Scientist: This site on dihydroneopterin aldolase/epimerase mixes acidic and basic side chains with small hydrophobic patches. How can an antibody Fv complement a surface where opposite charges sit so close together?

The target is: MSESSPNSVERRNLISAHANTSMAVDFVTTFSGQISHSNGPEIATIKIDVRYVPDKLVMDMTPLPDYLMRLNDLAHYPLEKLAGVILEDLSNELVPRWLHVTAAIGDSANPICHSVSFEDRQPNWDNPTLLARLTSI

The starting antibody is: VH: DVQLQESGPGLVKPSQSLSLTCSVTGYSITNYDPWNWIRQFPGNKLEWMGYIDEDGDTYYNPSLKNRVSITRDTSKNQFFLKLNSVTAEDTARYYCTRLDKKNDYWGQGTLVTVSA VL: DIVMTQSQKFMSTSVGDRVSITCKASQNISNKLAWYQQKPGQSPKLLIYSASVRYTGVPDRFTGSGSGTDFTLTINNMKSEDLADYFCQQEKSLPFTFGAGTKLELK

Predicted starting complex, target first:
Amino acid sequence: MSESSPNSVERRNLISAHANTSMAVDFVTTFSGQISHSNGPEIATIKIDVRYVPDKLVMDMTPLPDYLMRLNDLAHYPLEKLAGVILEDLSNELVPRWLHVTAAIGDSANPICHSVSFEDRQPNWDNPTLLARLTSI
Amino acid sequence: DVQLQESGPGLVKPSQSLSLTCSVTGYSITNYDPWNWIRQFPGNKLEWMGYIDEDGDTYYNPSLKNRVSITRDTSKNQFFLKLNSVTAEDTARYYCTRLDKKNDYWGQGTLVTVSA
Amino acid sequence: DIVMTQSQKFMSTSVGDRVSITCKASQNISNKLAWYQQKPGQSPKLLIYSASVRYTGVPDRFTGSGSGTDFTLTINNMKSEDLADYFCQQEKSLPFTFGAGTKLELK
Repeated sequence: MSESSPNSVERRNLISAHANTSMAVDFVTTFSGQISHSNGPEIATIKIDVRYVPDKLVMDMTPLPDYLMRLNDLAHYPLEKLAGVILEDLSNELVPRWLHVTAAIGDSANPICHSVSFEDRQPNWDNPTLLARLTSI
Repeated sequence: DVQLQESGPGLVKPSQSLSLTCSVTGYSITNYDPWNWIRQFPGNKLEWMGYIDEDGDTYYNPSLKNRVSITRDTSKNQFFLKLNSVTAEDTARYYCTRLDKKNDYWGQGTLVTVSA
Repeated sequence: DIVMTQSQKFMSTSVGDRVSITCKASQNISNKLAWYQQKPGQSPKLLIYSASVRYTGVPDRFTGSGSGTDFTLTINNMKSEDLADYFCQQEKSLPFTFGAGTKLELK
């Protein structure tokens, strides 16, 4: 099949970051965005929610819309594949202590809602008190 | 522990094809990040040859002029390099590698000599 | 292709010295630069990514600096185990390209 989708380098060049000045503390950074799935005349919105605990780098938010726009070229992916790609892009560029990515389709007017969540963390990091406050358990 | 290991013939005759295998243990090649081949010439110059991602999509260095193909066998957790129409200038140490900022995994490299 | 230039092939140094290895890109690559260390008989190992961020487990004596086209790897308090080849690699675009390397040697 055609390789019309952006490769990992093209996507990751749209992620920039700056040094974390609070490395001694675990804190959670959260951002949300949307991409549009266009398959013929139908347009669907995929919601992307990201939470992470920075290590050495904090993501710059200014170029984030460009990254999301480039992800539109992947909006035909199964939701599981799309969420996994976003996870690996952010994990590779930010190398966070903990990372959680959710991709979801559906709204109140849609009879079907579908969401996928992926998590990754550095092997020797754990902070269960912090994570317990973030989960809806 | 994750390990990458290259294998294949160490000697290839000119105009034939070079074929190498990268065997990966301790990590699945179907994860969401690409797997690379890099070679190192006599004199230490490094050249990125290409990568294959978890879906089997491939990206190649244009300098290889379509002589290169990278494939995989996910049931064996292996990926492969084929380089066609080799010459003495293809003599190098060939590495398989992840090239990842989180996980810097490299094989030991295997020397391939192209000689009559 | 982006050409990566390391102007010095060899550098003589002594244990305890401060050493700086330079790398120049043929076009702006912002901070998309990695440094690799390679000892004889070994594969390259990642030291620095994104121009200035140390890979996990890399000692503090290794620091990276620069952006755009001019980059420097600095080793403070040089140790004997730091004798190796050092390569820069641009992460900006495919094909990935490497500098020709700089070999650190004892005086």

Colleague: All the structures and outcomes here come from computation, not measurement. H: and L: mark the heavy and light chains, target residues have no prefix, and numbering runs sequentially along each chain.

Scientist: The first candidate is H:Y59F + L:E91K. In CDR-H2, H:Y59 rests against N7, while L:E91 in CDR-L3 only grazes V9 and N13.

Colleague: It gives a predicted loss, so the start remains the running best. Both replacements keep those contacts, but L:K32 loses its hydrogen bond to the R12 backbone. The charge reversal may disturb that lysine, though neither change is isolated.

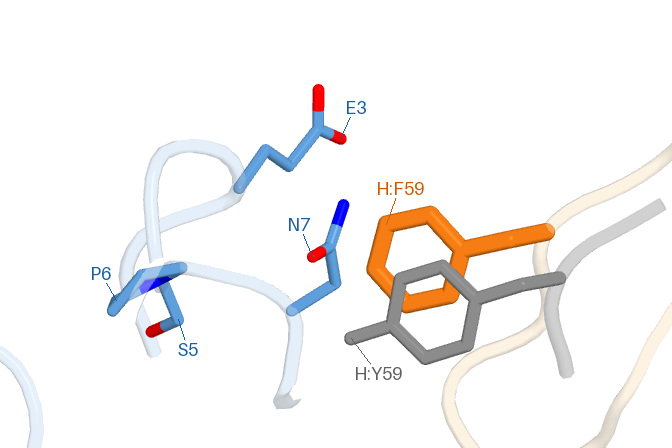
H:Y59F near S5, P6 and N7, with the old side chain gray, the new one orange and target residues blue. Throughout, dashed lines are the polar contacts of just the one model drawn; only those that persist from model to model count as bonds in the text.

Scientist: What about H:K101R + L:F96L? In CDR-H3, H:K101 lies against N92, bonds to it through its own backbone, and forms a salt bridge with E93. L:F96 in CDR-L3 contacts V9.

Colleague: A predicted gain makes this the running best. Arginine keeps the lysine's contacts, while leucine hardly reaches V9, and H:D100 now sits near the like-charged E88. Arginine's broad charged group may suit E93, but the contacts don't establish which change helps.

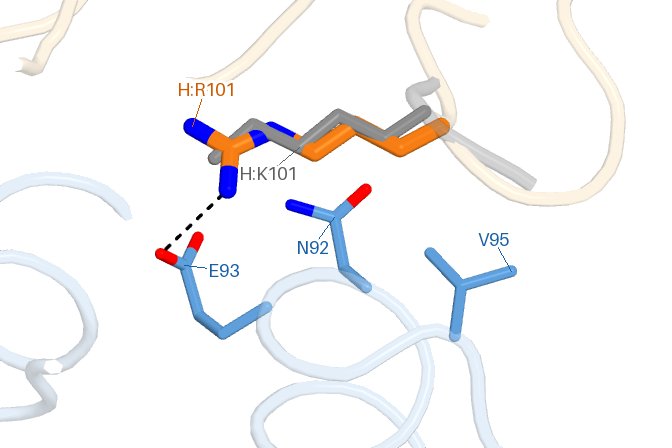
H:K101R beside N92, E93 and V95.

Scientist: Take L:K32F + L:K92I. L:K32 in CDR-L1 pairs with E93 and hydrogen-bonds to the R12 and I15 backbones. In CDR-L3, the backbone of L:K92 bonds to N13.

Colleague: That is a predicted loss, and both are dropped. The new side chains lean on N13, and the backbone bond to it survives, but phenylalanine makes none of L:K32's polar contacts. Their absence probably outweighs the contacts gained, including some on the heavy chain.

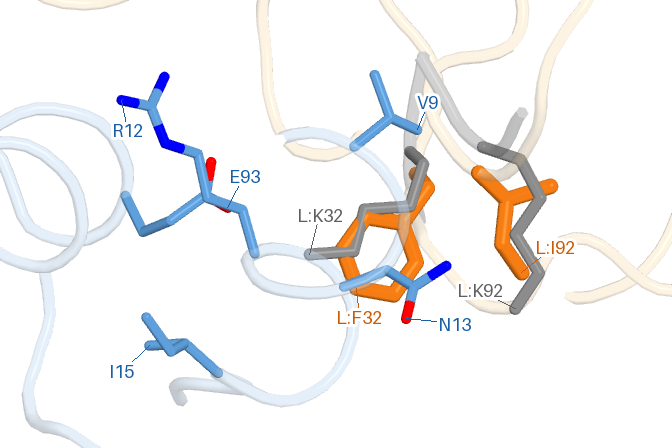
L:K32F + L:K92I with R12, N13, I15 and E93.

Scientist: And H:Y59F + H:R101Y? H:Y59 touches N7, and H:R101 engages N92 and bridges to E93.

Colleague: The pair is set aside with a predicted loss. Contacts with N7 and N92 persist, but tyrosine lies against E93 without balancing its charge. The missing salt bridge is a plausible cause, although H:Y59F also appears in an earlier loss.

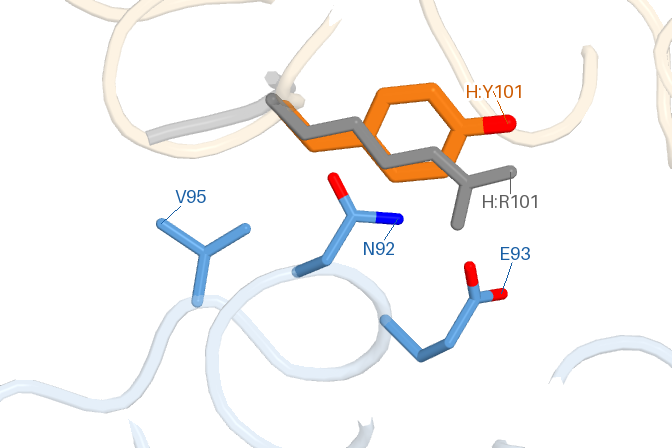
H:R101Y beside N92, E93 and V95.

Scientist: What does H:D100N do alone? That CDR-H3 aspartate sits close to E88.

Colleague: It brings a predicted gain and joins the running best. Asparagine only brushes E88 and N92, so the benefit likely comes from removing repulsion between carboxylates while keeping a similar shape.

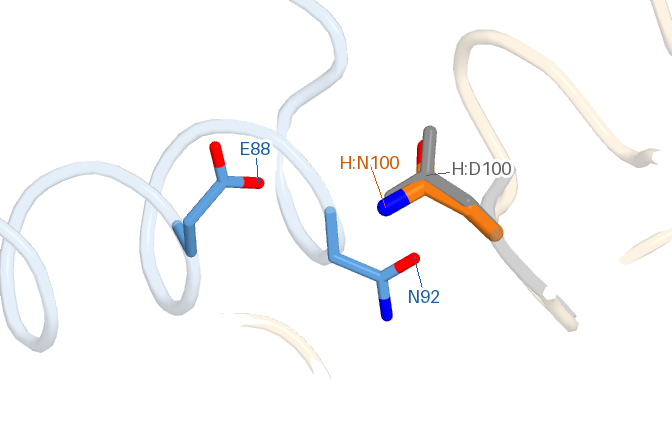
H:D100N near E88 and N92.

Scientist: How about L:Y49F, where a framework tyrosine rests on V95?

Colleague: Predicted binding is essentially unchanged, so tyrosine stays. Phenylalanine meets V95 too, suggesting that the hydroxyl adds little.

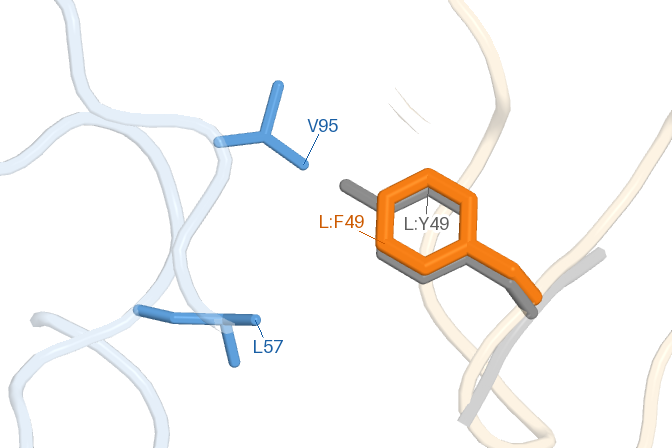
L:Y49F with L57 and V95.

Scientist: Consider H:Y51G + L:L94I. H:Y51 in CDR-H2 hydrogen-bonds to the side chain and backbone of S8. L:L94 in CDR-L3 touches N7 and V9.

Colleague: The prediction is about level, and neither is kept. Glycine gives up S8, and isoleucine retains only V9. The contacts don't explain why this costs so little.

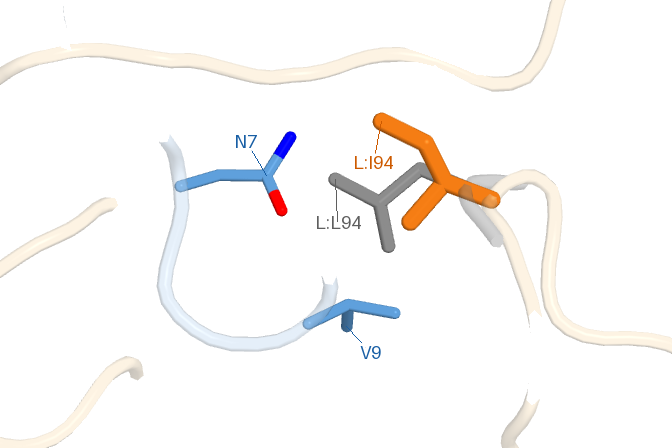
L:L94I beside N7 and V9.

Scientist: What of H:D55F + L:L94I? H:D55 in CDR-H2 contacts Y77 and pairs with K81, and L:L94 again starts against N7 and V9.

Colleague: With no clear predicted gain or loss, the running best stands. Phenylalanine spreads across L74, Y77, K81 and V85, the H:E54 backbone bonds to K81, and isoleucine loses N7. Broader packing may compensate for the salt bridge.

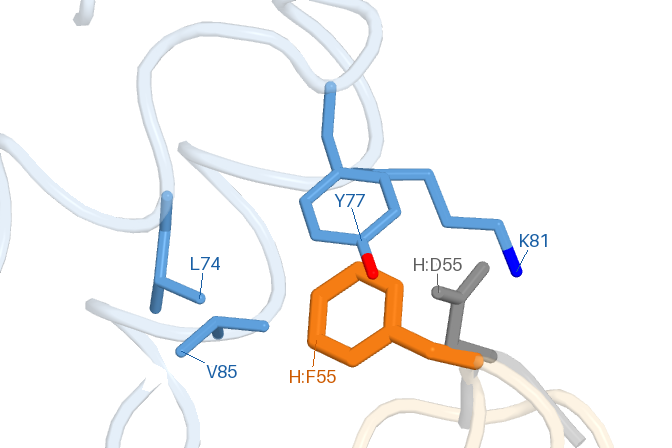
H:D55F among L74, Y77, K81 and V85.

Scientist: In CDR-H1 comes H:N31H + H:Y32Q. H:N31 skims E88, while H:Y32 covers K81, G84, V85, E88 and F118.

Colleague: It is a predicted tie, so neither carries forward. Histidine finds no lasting contact, and glutamine keeps just G84 and V85. The ring's wider coverage seems dispensable in this pairing.

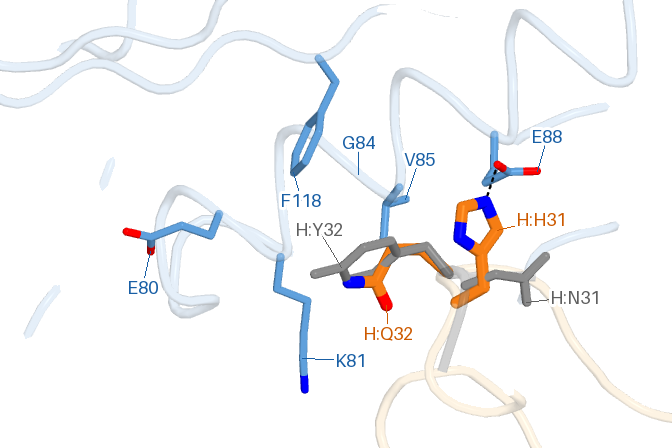
H:N31H + H:Y32Q near G84, V85, E88 and F118.

Scientist: And H:Y32L + H:D33W in the same loop? H:Y32 covers that patch, while H:D33 forms a salt bridge with R12 but lies near E88.

Colleague: Predicted binding holds about steady, and the running best stays. Leucine retains K81, G84 and V85, and tryptophan meets R12, E88 and N92, while hydrogen bonds shift elsewhere. Added packing and reduced repulsion may offset the lost bridge.

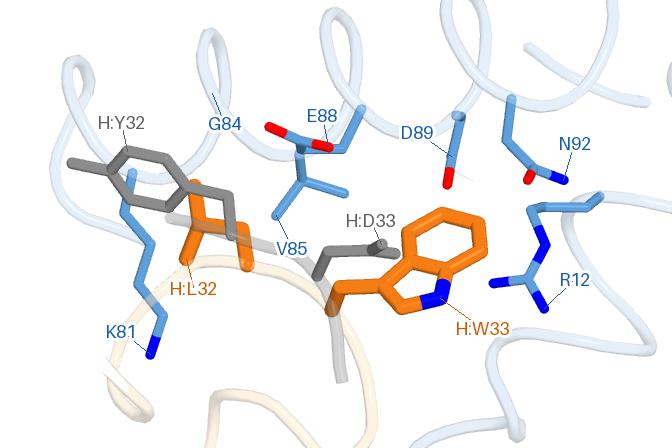
H:Y32L + H:D33W with R12, K81, V85, E88 and N92.

Scientist: What happens with H:D55Y + L:K92E? The aspartate engages Y77 and K81, and the lysine's backbone bonds to N13.

Colleague: The prediction hardly moves, so neither is adopted. Tyrosine lies against H76 and Y77 without the K81 bridge, and L:K32 loses its bonds to R12 and I15. New contacts from H:E54 to K81 may compensate. Glutamate keeps the N13 bond, which uses the antibody's backbone.

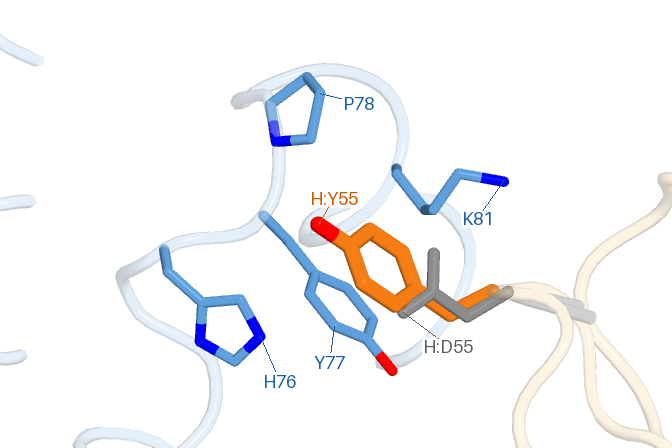
H:D55Y near H76, Y77 and K81.

Scientist: Then there is H:D57Y + L:V53I. H:D57 in CDR-H2 has no stable target partner, and L:V53 in CDR-L2 sits against K56 and L57.

Colleague: This is neutral in prediction and isn't retained. Tyrosine reaches S4, and isoleucine keeps valine's partners. H:Y59 gains a bond to the S5 backbone as L:K32 loses its bond to R12, perhaps an even exchange.

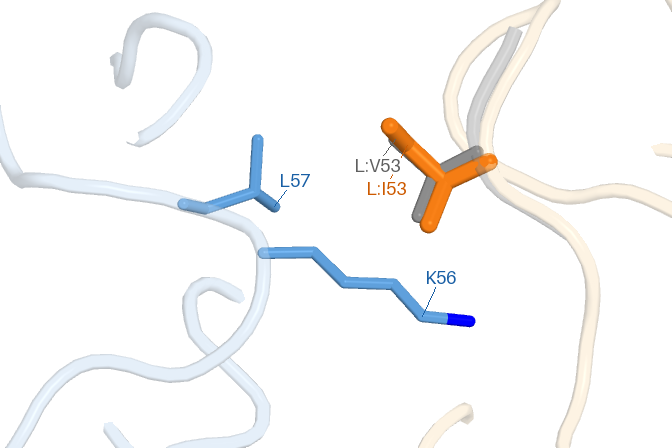
L:V53I beside K56 and L57.

Scientist: How does H:Y32H fare alone, replacing the ring that spans K81, G84, V85, E88 and F118?

Colleague: Predicted binding is much the same, and tyrosine remains. Histidine keeps all those partners except F118, which suggests that contact contributes little.

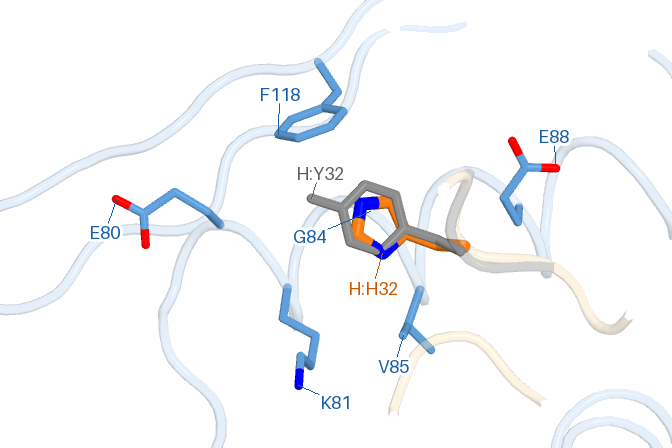
H:Y32H with K81, G84, V85, E88 and F118.

Scientist: What about H:D57K + H:N100G? H:D57 lacks a persistent contact, and H:N100 lightly touches E88 and N92.

Colleague: A predicted loss leaves the running best in place. Lysine bonds to the S5 backbone, glycine only grazes N92, and H:R101 adds packing against E93. Glycine might loosen CDR-H3, or the new positive charge might be unfavorable; the contacts don't settle it.

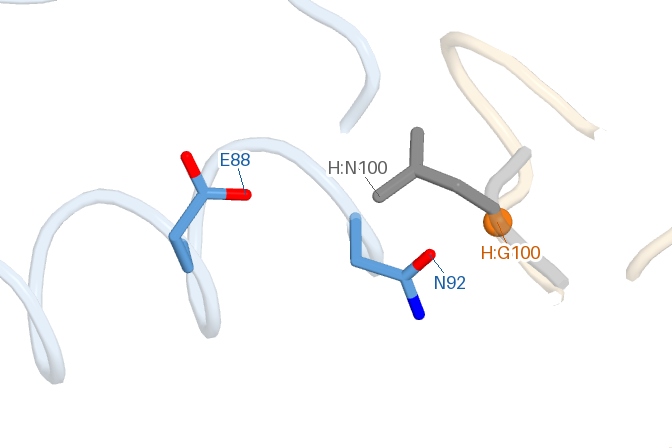
H:N100G near E88 and N92.

Scientist: Consider H:D55Q + L:K92V. H:D55 touches Y77 and bridges to K81, while L:K92 bonds to N13 through its backbone.

Colleague: No appreciable difference is predicted, and neither is kept. Glutamine contacts Y77 and K81, hydrogen-bonding to the latter. Valine trades the N13 bond for packing, which L:K32 loses. A neutral hydrogen bond may be able to replace the K81 salt bridge.

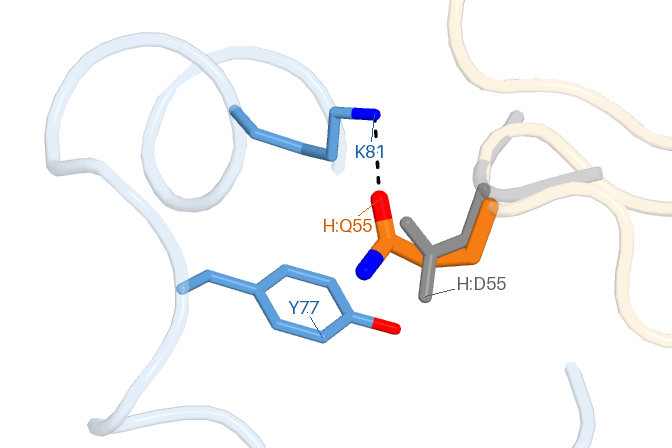
H:D55Q beside Y77 and K81.

Scientist: And L:K32R + L:E91D? L:K32 bonds to the R12 and I15 backbones, touches N13 and pairs with E93. L:E91 scarcely reaches V9 and N13.

Colleague: Together they yield a predicted gain and become the running best. Arginine keeps N13 and the E93 bridge but loses the bonds to R12 and I15, while the L:D91 backbone now bonds to N13. The shorter acid may let its loop settle closer, or arginine may pair better with E93; neither earns the credit alone.

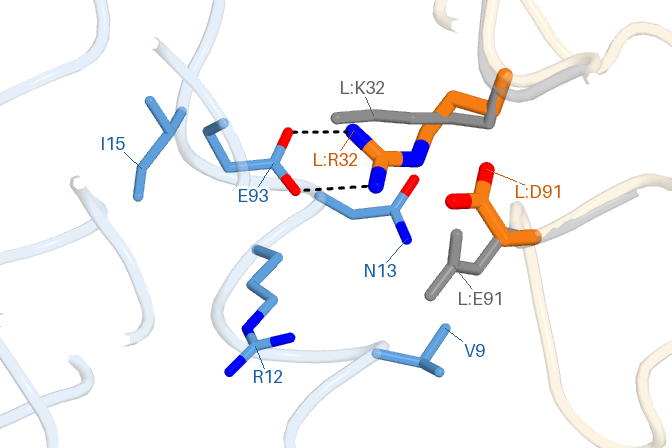
L:K32R + L:E91D with V9, R12, N13, I15 and E93.

Scientist: Which design is best overall?

Colleague: The one carrying H:D100N + H:K101R + L:K32R + L:E91D + L:F96L, with a large predicted gain over the start.

Its sequence is: VH: DVQLQESGPGLVKPSQSLSLTCSVTGYSITNYDPWNWIRQFPGNKLEWMGYIDEDGDTYYNPSLKNRVSITRDTSKNQFFLKLNSVTAEDTARYYCTRLNRKNDYWGQGTLVTVSA VL: DIVMTQSQKFMSTSVGDRVSITCKASQNISNRLAWYQQKPGQSPKLLIYSASVRYTGVPDRFTGSGSGTDFTLTINNMKSEDLADYFCQQDKSLPLTFGAGTKLELK

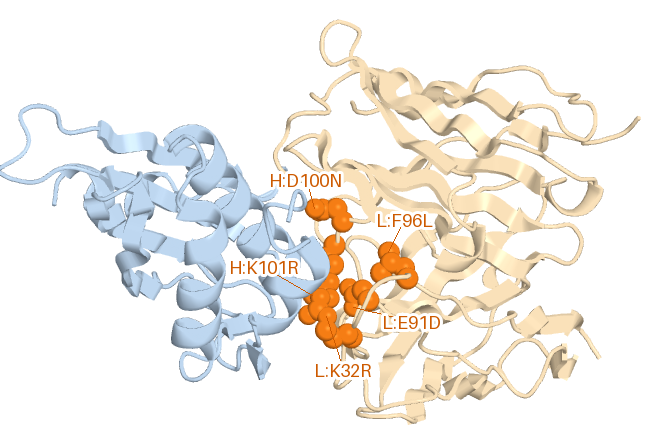
The whole final complex, with the target pale blue, the antibody pale orange and side chains differing from the start as orange spheres.

Scientist: So what does this target want from a binder?

Colleague: The predictions favor positive charge facing its acids. Arginines at H:101 and L:32 pair with E93, though each arrives alongside another change. H:R98 and H:K102, never varied, meet E88 and D120. The clearest single lesson is neutral asparagine over aspartate at H:100, near E88.

Around that core, the backbones of L:D91 and L:K92 hold N13, while an aromatic ring at L:49 and aliphatic side chains at L:53 and L:94 cover V95, L57 and V9. H:32 and H:55 tolerate varied side chains, with no predicted gain from extra packing at H:55.

The predictions argue against replacing E93's positive partners with aromatics. They also suggest caution with lysine at L:91 or H:57, isoleucine at L:92, glycine at H:100 and phenylalanine at H:59, though all these warnings come from paired changes.